# Nanobody swaps against a Sulfurovum nucleotidyl transferase domain protein

Target, a polymerase nucleotidyl transferase domain-containing protein from Sulfurovum sp.: MDVVSVLKKIKPQLENEGFMIDGIVGSYAYGDHTAASDVDILYHVDETFVRKHHGFATFSRIAEIKQLLAEKLHKEVDLIASRGLSETAKKYMLSRVLNV

Starting nanobody, numbered sequentially along its chain: QVQLQESGGGLVQAGGSLTLSCAVSGLTFRIQALGWFRQAPGKEREFVAAILIILDYTYYTDSVKGRFTISRDNAKNTVFLQMNSLKPEDTAVYYCAALRRFGRLRGNSPGFYDYWGQGTQVTVSS

In silico complex, binder last:
Amino acid sequence: MDVVSVLKKIKPQLENEGFMIDGIVGSYAYGDHTAASDVDILYHVDETFVRKHHGFATFSRIAEIKQLLAEKLHKEVDLIASRGLSETAKKYMLSRVLNV
Amino acid sequence: QVQLQESGGGLVQAGGSLTLSCAVSGLTFRIQALGWFRQAPGKEREFVAAILIILDYTYYTDSVKGRFTISRDNAKNTVFLQMNSLKPEDTAVYYCAALRRFGRLRGNSPGFYDYWGQGTQVTVSS
């Protein structure tokens, strides 16, 4: 099962808790990935997520979600925040985003 | 791949204020959180404050709440620690830290953070 298909299946349950998958970036979006390439996932969280996971539990839950995604994809996952990017980072990240 | 450089430390009288800066360079778009830790002589490095980049949520150790404010300037890739109402017990070397990869440790643990600056001395005289 390809990366996009796997993410589409898991996306609804993550969004229900306020963890939003915004797309795939990096080598998987450019199509120059190898079998060893990390999957770079663009994400954000909403207020529901932060209210549910108080204090440092927010950090722990994001870590758990990263591991869950890696397990489902059978690949290493790198999470990339869609918010807080500089103008240079926006140009780099938005040059190609694969929708999920 | 990420470098951190603190500045703004120095000597200040009790009740005074200082602003620390941390310039972040390299592959900064991968940074998930930024934090400040401090270490007094003979003590373990302790958590001071952190900011989660995705939502600008801030976290503080109890002893600095209401006195210290962490903030960032996204355009300049800089994080700040505004320290007000300083006390002699705030005397320490202050370290900037950055998280690239979420791990299993707690966010107030030094081991949670992937990159560290060299530190800046803050001395509060009575």

All structures and binding outcomes here were computed, not measured.

## CDR1 and CDR2

The first mutant carried Y59->F in CDR2, where the tyrosine lay against target G55, F56 and F59. The prediction was essentially unchanged, and the starting nanobody remained the working design. Phenylalanine kept the same contacts, suggesting that the hydroxyl added little.

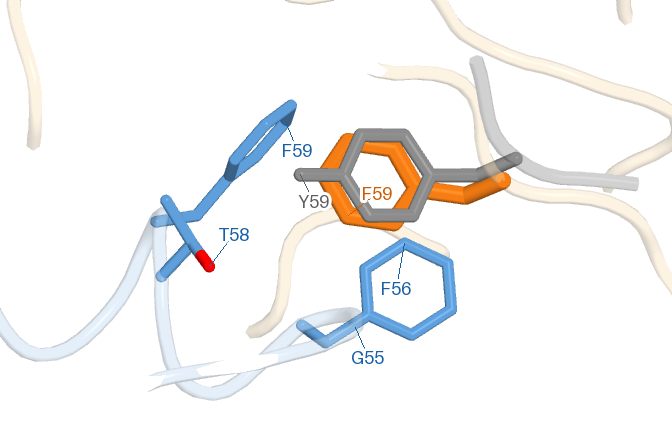
Y59->F beside target G55, F56, T58 and F59, with the old side chain gray, the new one orange and target residues blue. Throughout, dashed lines are the polar contacts of just the one model drawn; the discussion ignores those that don't recur across predictions.

Y59->F was then paired with R30->D in CDR1, where the arginine formed salt bridges with target D40 and D78. This mutant scored far below the working design. D30 only grazed target I80, and binder R100 lost its bridge to target D78. Since Y59->F alone was neutral, the likely cause was placing a negative charge near an acidic patch.

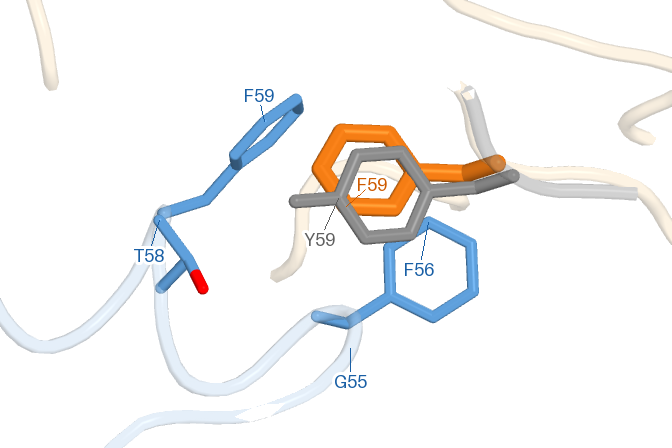
Y59->F with target G55, F56, T58 and F59.

I54->E replaced a CDR2 isoleucine resting on target H44 and A81. The mutant came out about level in the prediction and was not kept. The glutamate formed a salt bridge with target R83 and hydrogen bonds to the target backbone at V45, S82 and R83, while binder Y59 lost touch with target F59. The cost of partly burying a charge may have offset the new bonds.

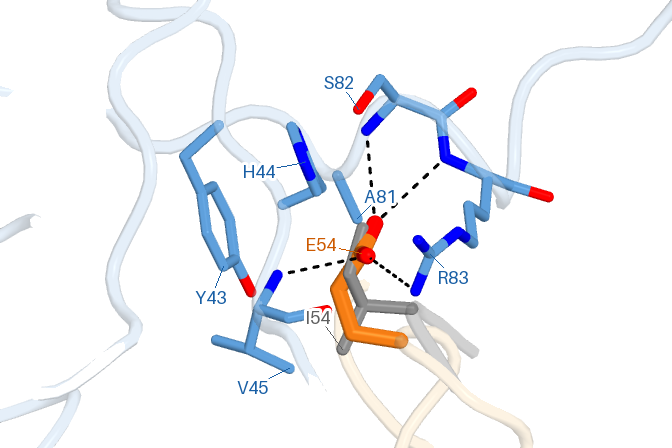
I54->E with target Y43, H44, V45, A81, S82 and R83.

F29->R and D56->E were tested together. F29 had packed against target A89, Y92 and M93, and D56 had bridged to target R83. The modelled interaction became much weaker. R29 reached the same residues, but E56 held no stable contact. A charge on that largely nonpolar surface may have been costly, though neither swap was isolated.

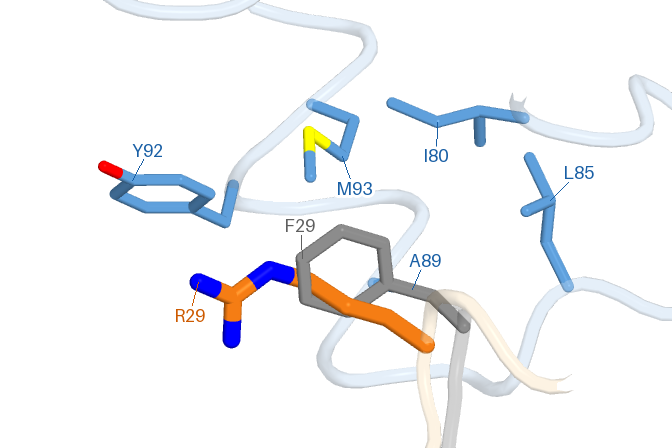
F29->R with target I80, L85, A89, Y92 and M93.

Q32->V, in CDR1, came with F112->K, in CDR3. Q32 had hydrogen-bonded to target Y43 and the backbone of target L79, while F112 lay on target F59. The pair was computed to be strongly unfavorable, and no reliable binding pose emerged. Valine cannot make those side-chain bonds, and lysine is a poor substitute in nonpolar packing, so either could have been responsible.

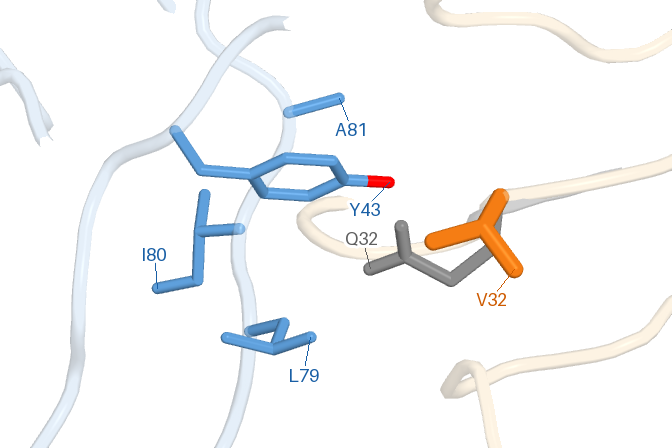
Q32->V, laid onto the earlier design's pose, with target Y43, L79, I80 and A81.

Another mutant combined A33->V, at a contact with target F59, and D56->P, at the bridge to target R83. It scored about the same as the working design, which was retained. Valine still touched target F59, whereas proline had no consistent partner. The bridge therefore looked dispensable, unless the valine compensated for it.

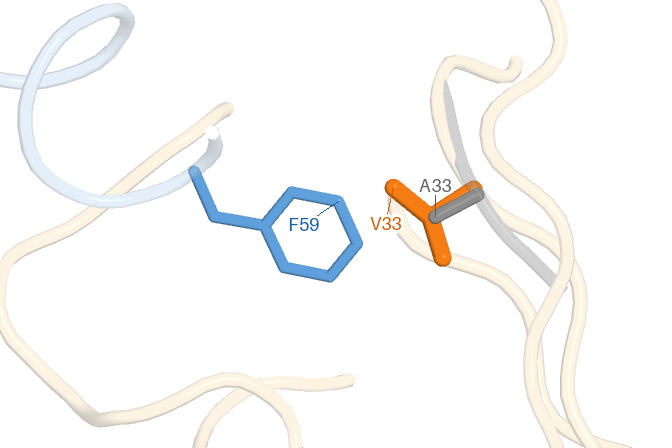
A33->V with target F59.

Q32->L and I54->Y altered the hydrogen-bonding site at target Y43 and L79 and the packing on target H44 and A81. The mutant fell far behind in the prediction. Its placement was uncertain, leaving lost polar bonds and crowding by tyrosine as possible explanations.

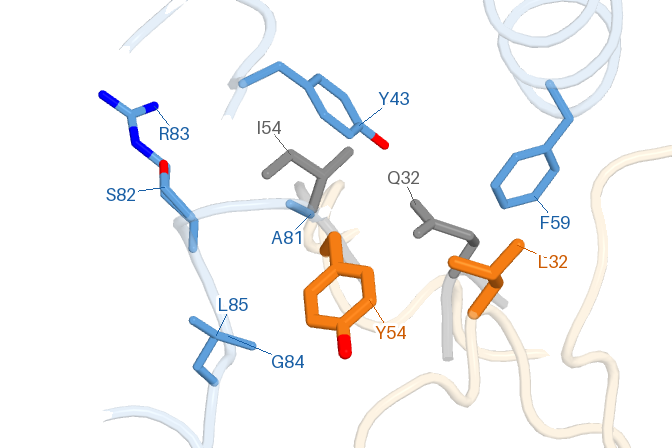
I54->Y and Q32->L with target Y43, F59 and A81 through L85.

Within CDR2, L52->I and L55->H changed leucines that touched target F59 and V45, respectively. A weaker binder was expected from this pair. I52 reached target F56 as well as F59, and H55 lay against target V50 instead of V45. Nearby, binder I54 lost target H44 and binder Y59 lost target F59, although other contacts formed. The rearranged loop may have fitted less well.

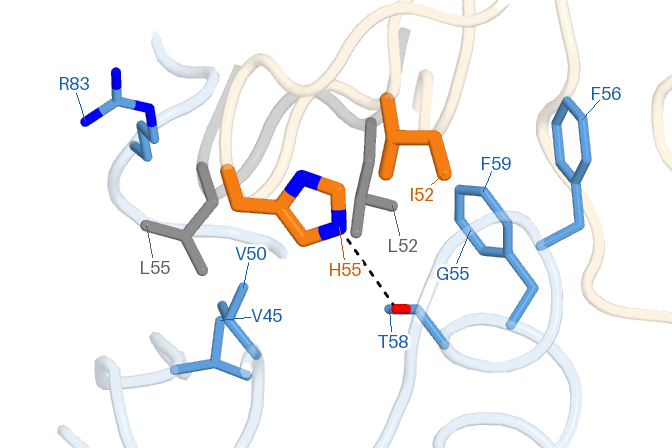
L55->H and L52->I with target V45, V50, G55, F56, T58, F59 and R83.

R30->L and Q32->H changed the CDR1 residues that bonded to target D40 and D78 and to target Y43 and L79. The mutant scored far below the working design and could not be placed reliably. Leucine cannot form salt bridges, and histidine may have presented its polar atoms at the wrong angle.

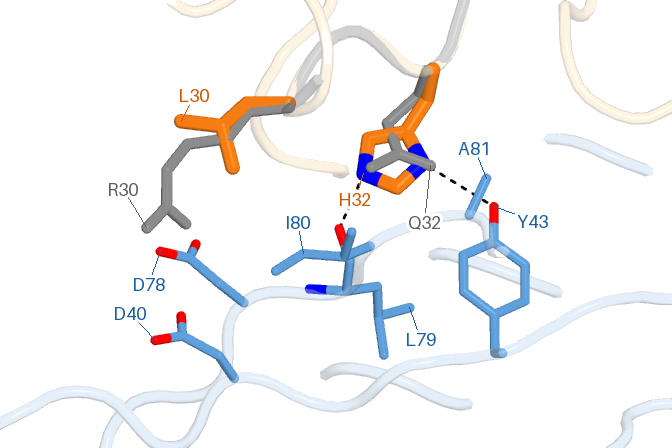
Q32->H and R30->L with target D40, Y43, D78, L79, I80 and A81.

## CDR3 and the target's charged residues

The single swap R100->Y replaced an arginine paired with target D78. The modelled interaction got weaker. Tyrosine found no lasting contact, which suggested that the positive charge mattered. Binder R101 no longer sat close to the like charge of target K66, but any relief was evidently insufficient.

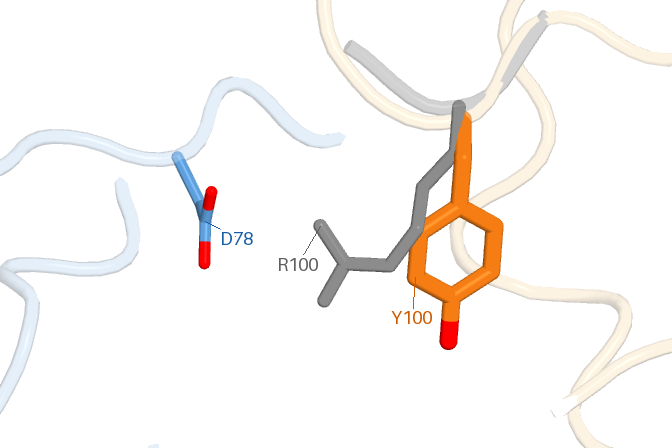
R100->Y with target D78.

D56->Y was combined with F102->Y. D56 had paired with target R83, while F102 packed against target F59, I62 and A63 and hydrogen-bonded through its backbone to target K66. This mutant came out far behind in the prediction, with no dependable pose. Because the D56 bridge had seemed expendable, a hydroxyl in the nonpolar site at binder 102 or extra bulk at binder 56 was a more plausible cause.

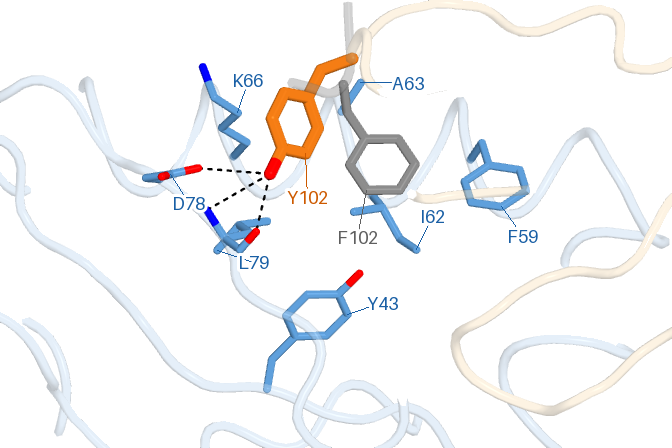
F102->Y with target Y43, F59, I62, A63, K66, D78 and L79.

## The target strands around Y43 and A81

F29->S and Q32->N shortened the side chains that met target A89, Y92 and M93 and bonded to target Y43 and L79. The mutant scored above the working design and replaced it. Asparagine preserved the hydrogen bonds, while serine only brushed target I80, A89 and M93. The shorter residues may have let CDR1 settle better, but their contributions could not be separated.

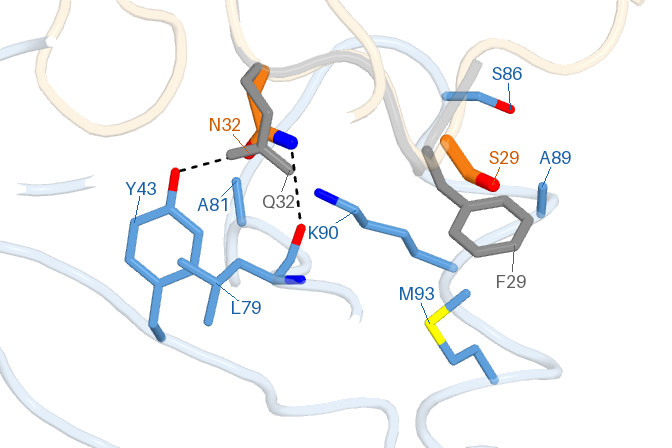
Q32->N and F29->S with target Y43, L79, A81, S86, A89, K90 and M93.

I54->E was tried again in this background, where the isoleucine touched target Y43, H44, V45, A81 and R83. The modelled interaction grew stronger, and the mutant became the working design. Glutamate kept that packing and added the salt bridge to target R83 and hydrogen bonds to the target backbone at V45, S82 and R83. Backbone NH groups and arginine are natural partners for a carboxylate. The same bonds had brought no gain earlier, so the benefit apparently depended on the CDR1 swaps.

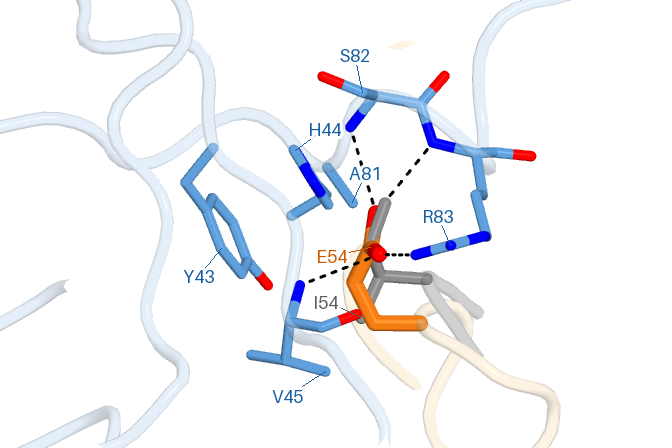
I54->E with target Y43, H44, V45, A81, S82 and R83.

N32->R and N108->F replaced asparagines that bonded to target Y43 and L79 and rested on target F56, respectively. The result was expected to be a much weaker binder, and its pose was unresolved. Arginine was probably too long for a site that accommodated small amides, though phenylalanine could also have interfered.

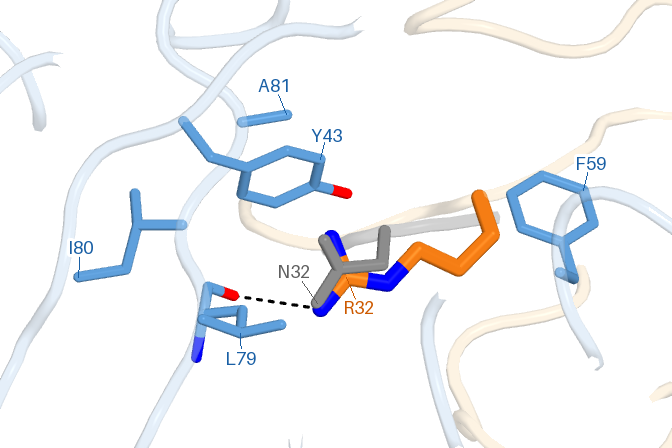
N32->R with target Y43, F59, L79, I80 and A81.

R30->S was paired with E54->M. R30 had bridged to target D40 and D78 and touched target I80, while E54 bonded to target R83 and the nearby backbone. Together the swaps were computed to be highly unfavorable, and no trustworthy pose remained. Uncharged isoleucine had been tolerated at binder 54, so losing the arginine was the likelier cause.

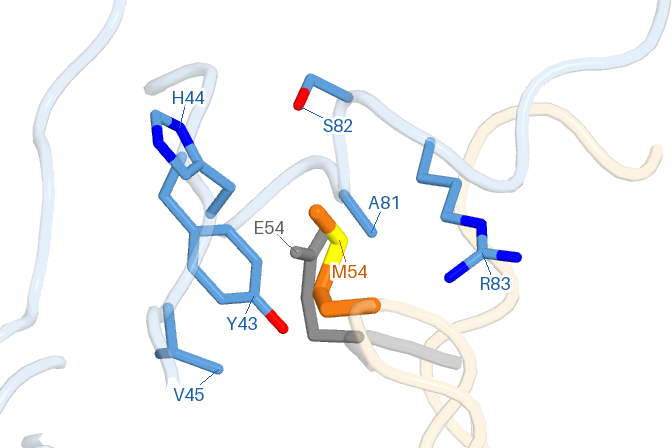
E54->M with target Y43, H44, V45, A81, S82 and R83.

## The target surface around G55 and F59

Y57->I and N108->H were made together. Y57 had covered target V50, H54, G55, T58 and F59 and hydrogen-bonded to the G55 backbone, and N108 had touched target F56. In the prediction, the mutant trailed far behind. H108 still met target F56, but I57 retained only target V50. Losing the broad tyrosine contact probably contributed, although it was not tested alone.

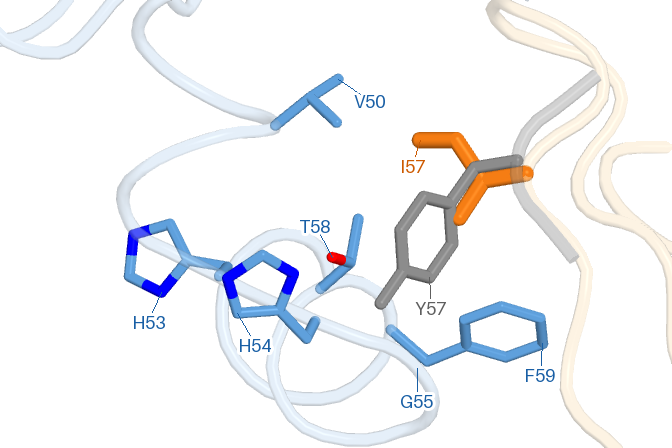
Y57->I with target V50, H53, H54, G55, T58 and F59.

T28->I accompanied Y59->L. T28 had only skimmed target G84, and binder Y59 now lay on target G55 and F56. This mutant came out ahead in the prediction and was carried forward. I28 made no persistent contact, whereas leucine also reached target F59. Binder Y57 lost target H54 and F59, and binder L55 lost target R83. Leucine may have fitted the nonpolar patch better than a ring, but an indirect effect of I28 remained possible.

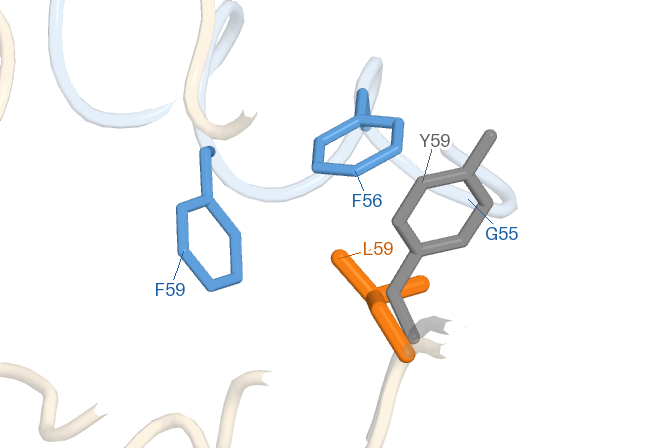
Y59->L with target G55, F56 and F59.

## The whole interface

The best design carried T28->I, F29->S, Q32->N, I54->E and Y59->L. It scored far above the starting nanobody, with a confidently predicted interface.

Final sequence: QVQLQESGGGLVQAGGSLTLSCAVSGLISRINALGWFRQAPGKEREFVAAILIELDYTLYTDSVKGRFTISRDNAKNTVFLQMNSLKPEDTAVYYCAALRRFGRLRGNSPGFYDYWGQGTQVTVSS

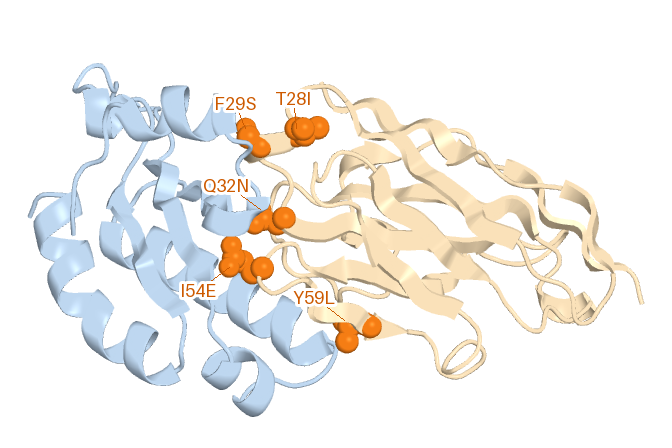
The final complex, with the target pale blue, the binder pale orange and side chains that differ from the start as orange spheres.

The predictions favored positive charge facing target D38, D40 and D78, supplied by binder R30, R100 and R101. They also favored a small amide at binder 32, bonding to target Y43 and the L79 backbone, and, alongside S29 and N32, a glutamate at binder 54 facing target R83 and the adjacent backbone.

The target's nonpolar surface around F56, F59 and I62 was covered by binder residues including L52, L59, F102 and F112, with Y57 over target V50, G55 and T58. Leucine served at binder 59, and neither a ring at binder 29 nor a salt bridge from binder 56 appeared necessary.

The predictions argued against replacing R30 or R100, putting nonpolar or bulky residues at binder 32, reducing Y57 to isoleucine, or adding polar groups against the nonpolar surface. Of these cautions, only those on R100 and the charge reversal at R30 rested on isolated effects; the others were inferred from paired swaps.